# Mutating a nanobody against a Blautia response regulator

The target was a LytR/AlgR family response regulator transcription factor from Blautia, possibly a single domain of it.

Target sequence: MNIAICDDEILFTRELSSLLTHWAEKNDFSLTLYSYSNGDDLLTALRTIPVDLIFLDIIMPLLNGIDTAREIRSMGLTVPVIFLTSSREFALDSYDVKAFHYLLKPVNTLKLFSVMDDFF

Starting nanobody, numbered sequentially along the chain: QVQLQESGGGLVQPGGSLRLSCAASGSISSIVHSGWYRQAPGKQREPVAISLSSGRTKYAEPVKGRFTISRDNAQNKVYLQMNSLKPEDTAVYYCWLLLSSGPEKSWGQGTQVTVSS

Co-folded model of the target and the binder:
């Protein structure tokens, strides 16, 4: 199972990766994580890498997460997107890009694992 | 094999304008996404502008309203029009292209822009 994390904050990416790895170990999943620090690198990777789930921050330089998700859908991709972000104000925009979930930072481990259980 | 050639950099006074260009050669495929990054002395490389295959363009906050990214798909060129230049725009500007044939971005070698009295 391939998961992409797109967030410009390296410490958050490390925290999320650790939590997802722990969840996968508890559930006996094989997990591969791909990390991207900006939307244009994520968009580039999605042309060749088969990603099953995307965690996407909204507040990023230049190409914010909503814009990134819009471009993903314009590429014809239906991959689930979970926004995991510090901003509350984009929840309606997340509906327009058909986000799977909209979660707030800091990461609530129980909520994250509930969302992962629902996805699988 | 894709090679990128940037041009149009130089020395300009505050308030002036420059037009950067980035030409791809050795490729017959179309531009999917393109963009510009810049790196000032002692700072990390930062994004400036992006042009997406959907037709969307986005700009970093410090350059909004002053810079315009555009492309000529027939000539495989990307441009950055830079108006109302300020000393803080002084940097090496790098273009990048994602071509429909390639799996990864191609990067230029950079062109120096210096804004000084």
């Amino acid at each position: 199972m391939n998961i992409a994390i797109c967030d410009d904050e390296i410490l958050f990416t490390r925290e999320l990766s650790s939590l997802l790895t722990h969840w996968a170990e508890k559930n006996d999943f094989s997990l591969t994580l791909y990390s991207y620090s900006n939307g244009d690198d994520l968009l580039t990777a999605l042309r060749t890498i088969p990603v099953d789930l995307i965690f996407l921050d909204i507040i990023m330089p230049l190409l914010n997460g909503i814009d990134t998700a819009r471009e993903i859908r314009s590429m014809g991709l239906t991959v689930p997107v979970i926004f995991l972000t510090s901003s509350r104000e984009f929840a309606l925009d997340s509906y327009d890009v058909k986000a799977f979930h909209y979660l707030l930072k800091p990461v609530n481990t129980l909520k994250l694992f509930s969302v992962m259980d629902d996805f699988f | 094999q894709v090679q990128l050639q940037e041009s149009g950099g130089g020395l300009v006074q505050p308030g002036g304008s420059l037009r950067l260009s980035c030409a791809a050669s050795g490729s017959i495929s179309s531009i999917v996404h393109s963009g510009w990054y810049r790196q000032a002395p002692g700072k990390q490389r930062e994004p400036v502008a992006i042009s997406l295959s959907s037709g969307r363009t986005k700009y970093a906050e410090p350059v909004k309203g002053r810079f315009t990214i555009s492309r000529d798909n027939a000539q495989n060129k990307v441009y950055l029009q830079m108006n109302s230049l300020k000393p803080e725009d002084t940097a090496v500007y790098y273009c990048w292209l994602l071509l429909s044939s390639g799996p990864e971005k191609s990067w230029g070698q950079g062109t120096q822009v210096t804004v000084s009295s």

All structures and binding effects described here were predicted by computer, not measured.

## Design 1: L52Y

Leu52, in the nanobody's CDR2, rested against Glu71 on a target helix. With tyrosine there, the design came out far behind the starting sequence, the initial template, in the prediction. No reliable binding mode emerged, so there were no new contacts to inspect. The long, rigid ring probably needed more room than the site offered.

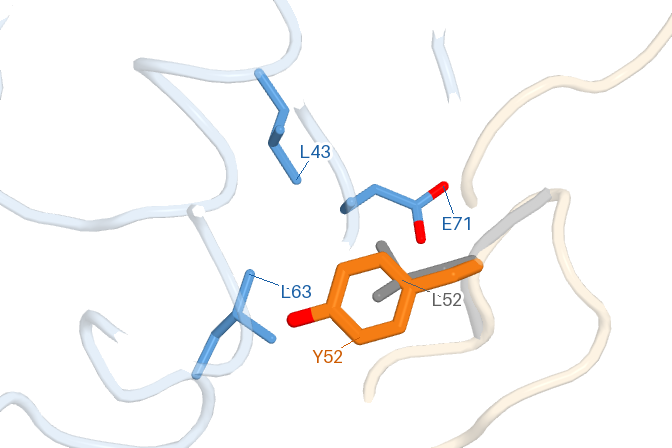
L52Y laid onto the template's pose near Leu63 and Glu71, with the old side chain gray, the new one orange and target residues blue. Throughout, dashed lines are the polar contacts of just the one model drawn; the text follows the consensus of the predictions, so the two can differ.

## Design 2: G102S

Gly102 in CDR3 only grazed the target's Arg47. Serine left predicted binding about the same. It made a backbone hydrogen bond to Arg47, but this brought no evident benefit, and the template kept its glycine.

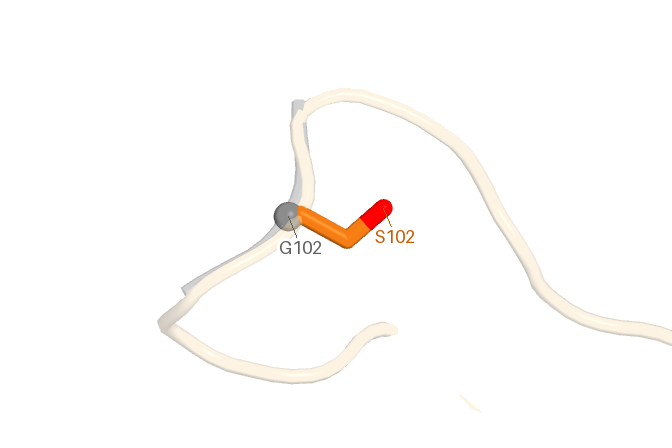
G102S, with no target residue close enough to be drawn.

## Design 3: K105T

Lys105 in CDR3 lay against the target's Asp40 and formed salt bridges with Asp40 and Asp41. The threonine design ranked level with the template and was not carried forward. Thr105 made no lasting contact, and the nanobody's Ser54 lost its hydrogen bonds to Glu71, while its His33 gained one to Asp40. Either that rearrangement compensated, or the salt bridges were worth little, as is common near solvent.

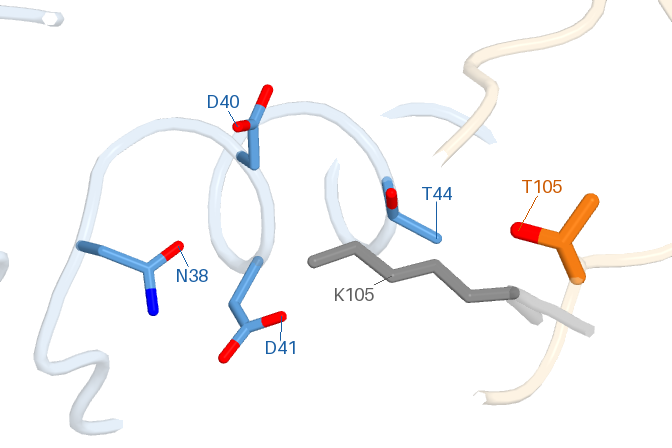
K105T beside the target's Asn38, Asp40, Asp41 and Thr44.

## Design 4: P103H

Pro103, also in CDR3, brushed the target's Thr44 and Thr48. Histidine made no real difference to the prediction, and proline stayed. The new ring settled against Thr48, but the contact was presumably too peripheral to matter.

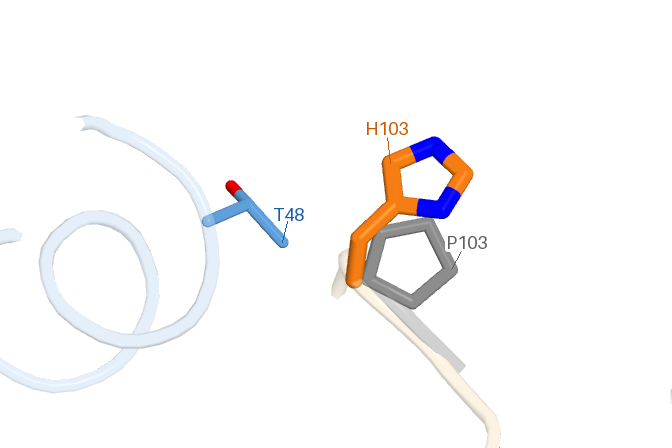
P103H next to the target's Thr48.

## Design 5: S54N

Ser54 in CDR2 hydrogen-bonded to the target's Glu71 through both backbone and side chain. Asparagine was predicted to weaken binding. Its side chain still reached Glu71, but the backbone bond disappeared, as did the bond from neighboring Ser53. The nanobody's Arg56 also sat near the like-charged target Arg70. A bulkier residue may have disturbed the way this loop cupped the carboxylate.

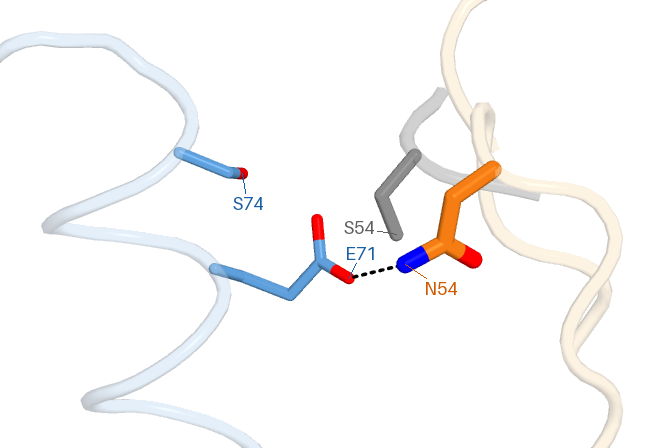
S54N with the target's Glu71 and Ser74.

## Design 6: L52F

Here Leu52, which leaned on the target's Glu71, became phenylalanine. The predicted loss was large, and again the complex could not be modelled with confidence. Since phenylalanine lacks tyrosine's hydroxyl, the aromatic ring itself was the likely obstacle in both designs.

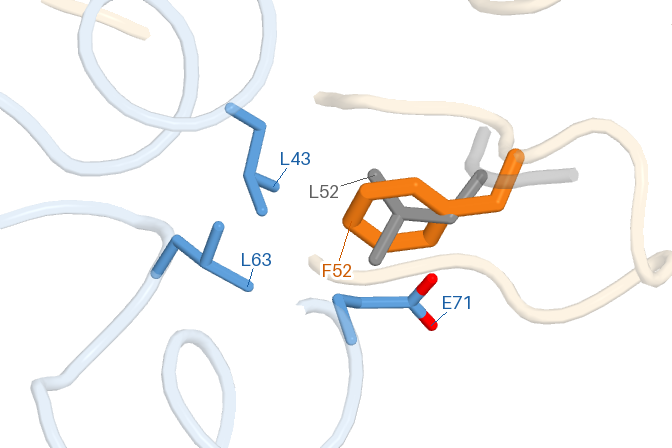
L52F among the target's Leu43, Leu63 and Glu71.

## Design 7: L52I

Isoleucine replaced the same leucine against Glu71, changing shape without changing size. The design ranked lower. Ile52 still touched Glu71, but the nanobody's Ser54 lost its backbone bond to that residue, and Arg56 now bonded to the target's Asp67 backbone and lay close to Arg70. Branching nearer the main chain may have nudged CDR2, suggesting that shape mattered here as well as bulk.

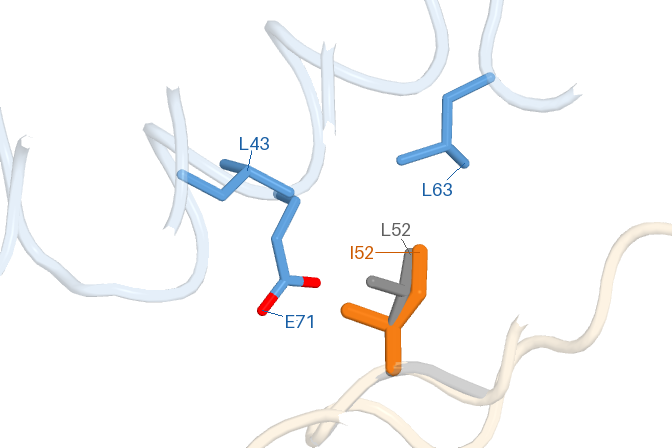
L52I with the target's Leu43, Leu63 and Glu71.

## Design 8: V32I

Val32 in CDR1 sat against the target's Arg47. Predicted binding was essentially unchanged with isoleucine, so valine remained. Despite its extra carbon, Ile32 only skimmed Arg47, which suggested there was no pocket for it to fill.

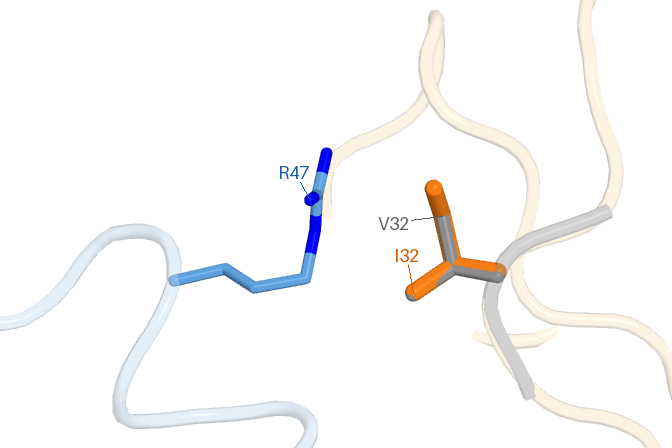
V32I beside the target's Arg47.

## Design 9: G102I

Gly102, in glancing contact with the target's Arg47, was changed to isoleucine. This produced neither a predicted gain nor a loss, and the template stood. Ile102 did not engage the target consistently; the side chain probably faced solvent, which would explain why serine was tolerated too.

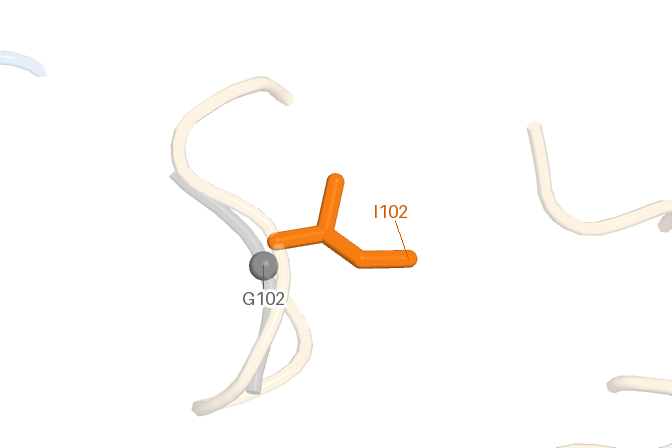
G102I, with no target residue near enough to appear.

## Design 10: W96R

Trp96, at the base of CDR3, covered the target's Asp40. The arginine design came out behind in the prediction. Arg96 did form a salt bridge with Asp41, and the nanobody's His33 gained hydrogen bonds to Asp40 and Glu71. However, its Ile50 left Asp40 and Ser54 lost its backbone bond to Glu71. A flexible charged chain seemed a poor substitute for the broad indole ring.

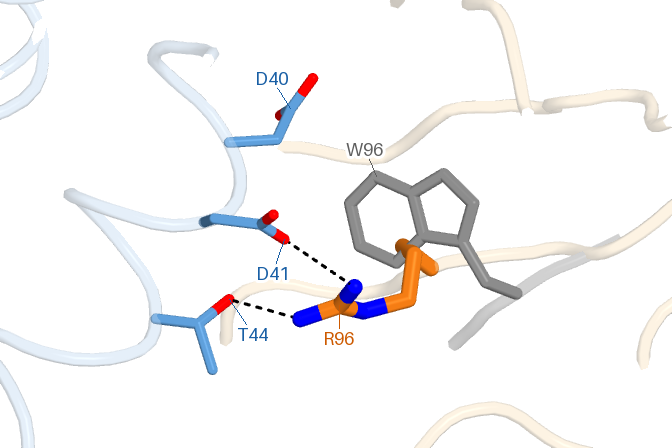
W96R facing the target's Asp40, Asp41 and Thr44.

## Design 11: K105P

Proline took the place of Lys105, the partner of the target's Asp40 and Asp41. Predicted binding was far weaker, and no dependable pose was found. Threonine had removed the same charge without penalty, so the likelier cause was the backbone: proline restricts its angles and has no amide hydrogen, which could have distorted the end of CDR3.

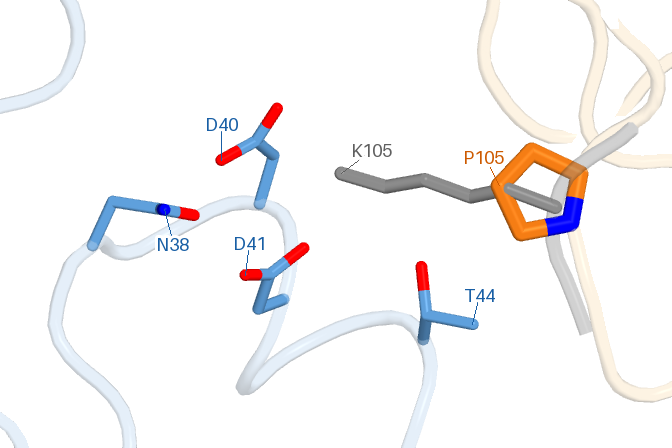
K105P near the target's Asn38, Asp40, Asp41 and Thr44.

## Design 12: S54R

Ser54, hydrogen-bonded to the target's Glu71, was exchanged for arginine. The result was a predicted loss. Instead of pairing with the glutamate, Arg54 lay against the target's Ser74, and the serine's bonds were gone. Together with asparagine, this pointed to a preference for a small residue that could approach Glu71 closely.

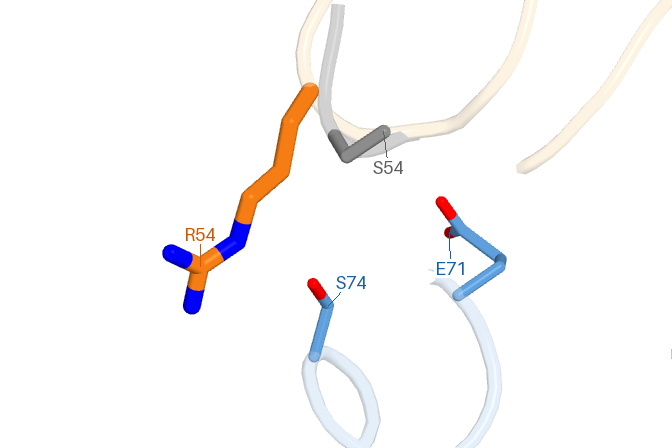
S54R alongside the target's Glu71 and Ser74.

## Design 13: R56I

Arg56 in CDR2 ran along the target's Arg70 and formed a salt bridge with Glu71. With isoleucine the ranking hardly moved, and arginine was retained. Ile56 made only faint contact with Leu63, Asp67 and Arg70, while the nanobody's Leu52 picked up the target's Leu43 and Leu63. That hydrophobic contact, plus the removal of a positive charge beside Arg70, may have offset the lost salt bridge.

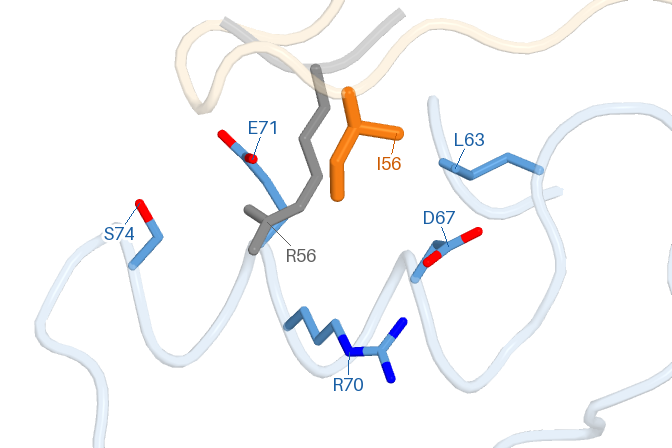
R56I with the target's Leu63, Asp67, Arg70 and Glu71.

## Design 14: W96K

Lysine replaced the Trp96 ring that lay over the target's Asp40. The mutation was predicted to weaken binding. Lys96 looked well connected, with salt bridges to Asp40 and Asp41 and a hydrogen bond to Thr44. As with arginine, though, Ile50 parted from Asp40 and Ser54's backbone from Glu71. Charge pairing apparently could not repay the loss of tryptophan's bulk and the cost of shedding water.

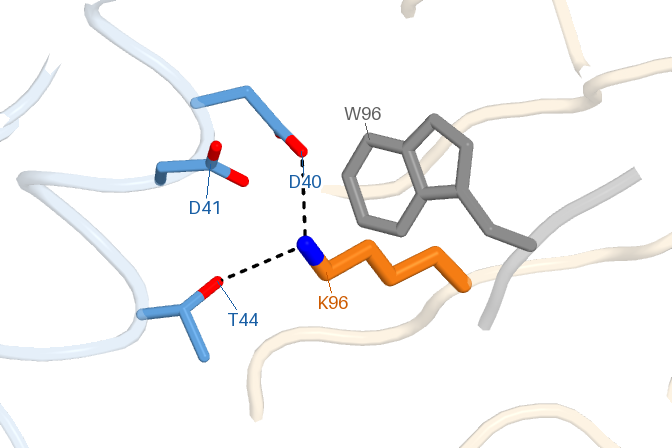
W96K facing the target's Asp40, Asp41 and Thr44.

## Design 15: Y59E

Tyr59, at the end of CDR2, had only marginal contact with Leu62 in a target loop. The glutamate design came out ahead in the prediction and became the template. Glu59 was just as marginal against Leu62, so the contacts did not explain the gain.

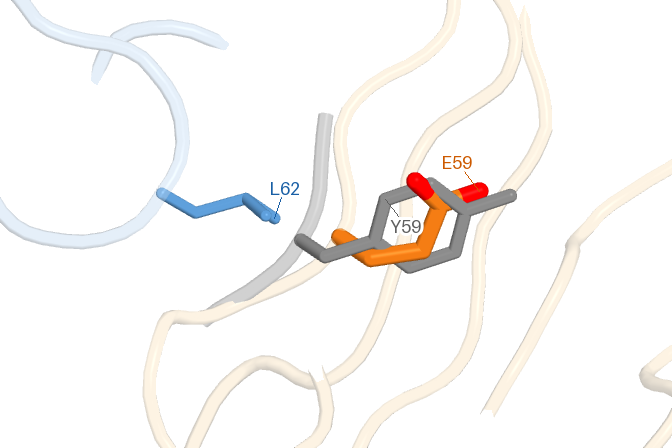
Y59E near the target's Leu62.

## Design 16: L52I

Leu52, against the target's Glu71, was changed to isoleucine again, now with Y59E present. This time the design ranked far lower. Ile52 touched Leu63 as well as Glu71, but the nanobody's Ser54 lost its backbone bond to Glu71, Arg56 lost its salt bridge there, and framework Tyr37 lost its hydrogen bond to Asp40. A small change in branching thus seemed to unsettle both sides of the interface.

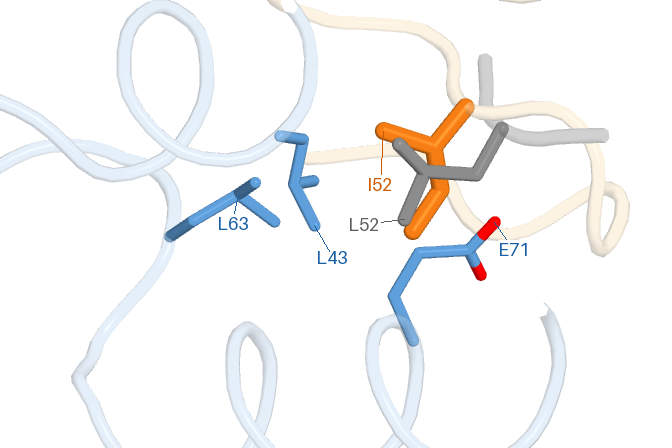
L52I on the Y59E template, with the target's Leu43, Leu63 and Glu71.

## Design 17: I50L

In the template, Ile50 of CDR2 nestled against the target's Asp40, Leu62 and Leu63. Predicted binding was weaker with leucine. Leu50 kept the same partners, yet the nanobody's Tyr37 lost its bond to Asp40 and Lys105 left Thr44, while Arg56 paired with Asp67 and lay near the like-charged Arg70. The altered branching may have shifted how the nanobody sat, which new contacts did not make up for.

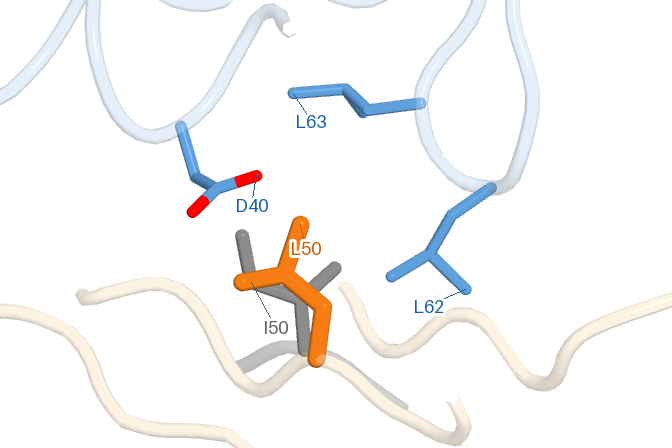
I50L against the target's Asp40, Leu62 and Leu63.

## Design 18: L98A

Leu98 in CDR3 pressed against Thr44 and Arg47 on a target helix. Alanine was predicted to strengthen binding and joined Y59E in the template. Ala98 still touched both residues, and the nanobody gained close contacts from His33 to Leu43, Tyr37 to Asp40 and Lys105 to Asp41. Trimming the side chain probably let the helix sit more snugly against the nanobody.

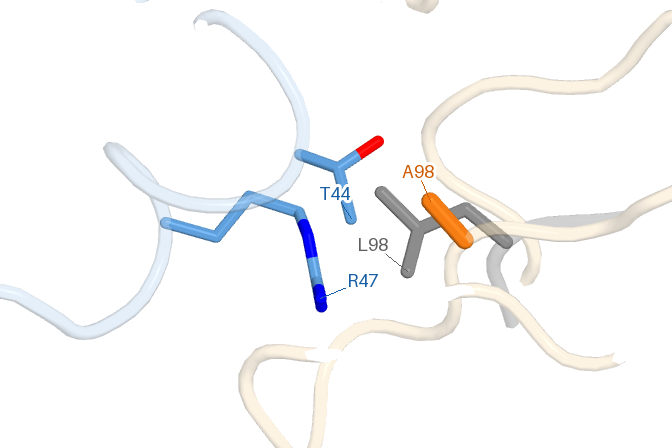
L98A against the target's Thr44 and Arg47.

## Design 19: G102S

In the updated template, the Gly102 backbone was hydrogen-bonded to the target's Arg47. Serine ranked about the same and was not adopted. Ser102 merely brushed Thr44 and Thr48, and the backbone bonds to Arg47 from both this position and Leu99 were lost. The nanobody's Lys58 gained a bond to the target's Leu62 backbone. These may have balanced, or the CDR3 tip may have contributed little.

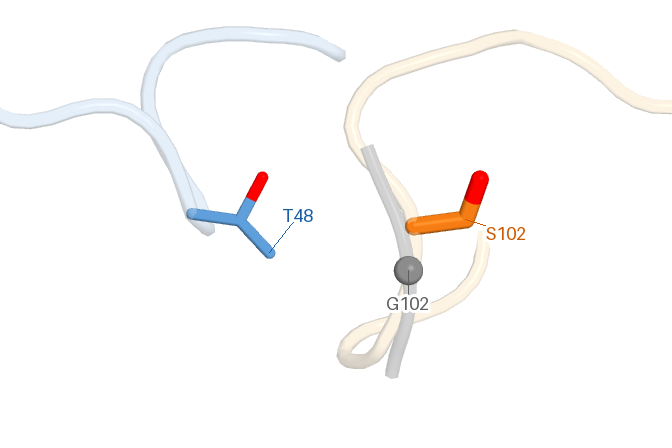
G102S on the Y59E+L98A template, near the target's Thr48.

## The resulting nanobody and what the target favors

The best design was Y59E+L98A, from design 18. It ranked far higher than the starting nanobody, although its predicted interface was only moderately confident.

Final sequence: QVQLQESGGGLVQPGGSLRLSCAASGSISSIVHSGWYRQAPGKQREPVAISLSSGRTKEAEPVKGRFTISRDNAQNKVYLQMNSLKPEDTAVYYCWLALSSGPEKSWGQGTQVTVSS

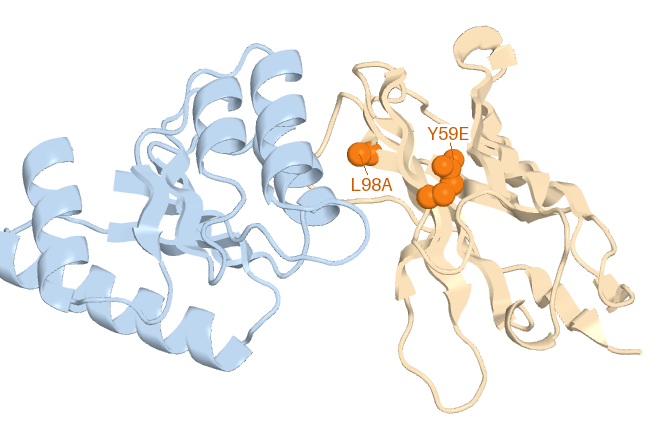
The whole final complex, with the target pale blue, the nanobody pale orange and the side chains changed by Y59E+L98A as orange spheres.

The predictions favored a closely fitted CDR2 over the target's Leu62, Leu63 and Glu71. That meant isoleucine at nanobody position 50, leucine at 52 and a small serine at 54, which joined Ser53 in hydrogen-bonding to Glu71. Aromatic rings at 52, larger residues at 54 and even leucine–isoleucine swaps at 50 or 52 were disfavored.

Along the target helix bearing Asp40, Thr44 and Arg47, the predictions favored the broad ring of Trp96 and a small alanine at 98. Lysine or arginine at 96 ranked lower despite new salt bridges, and proline at 105 was strongly disfavored. Glutamate was preferred to tyrosine at 59, for no evident structural reason.

Nanobody positions 32, 56, 102 and 103 tolerated the changes tried, as did 105 with threonine. His33, Tyr37, Pro47, Ser53, Lys58 and Leu99 all contacted the target in the final model but were never mutated, so their importance remained untested. Overall, the predictions favored side chains of well-matched size and shape over added charge pairs.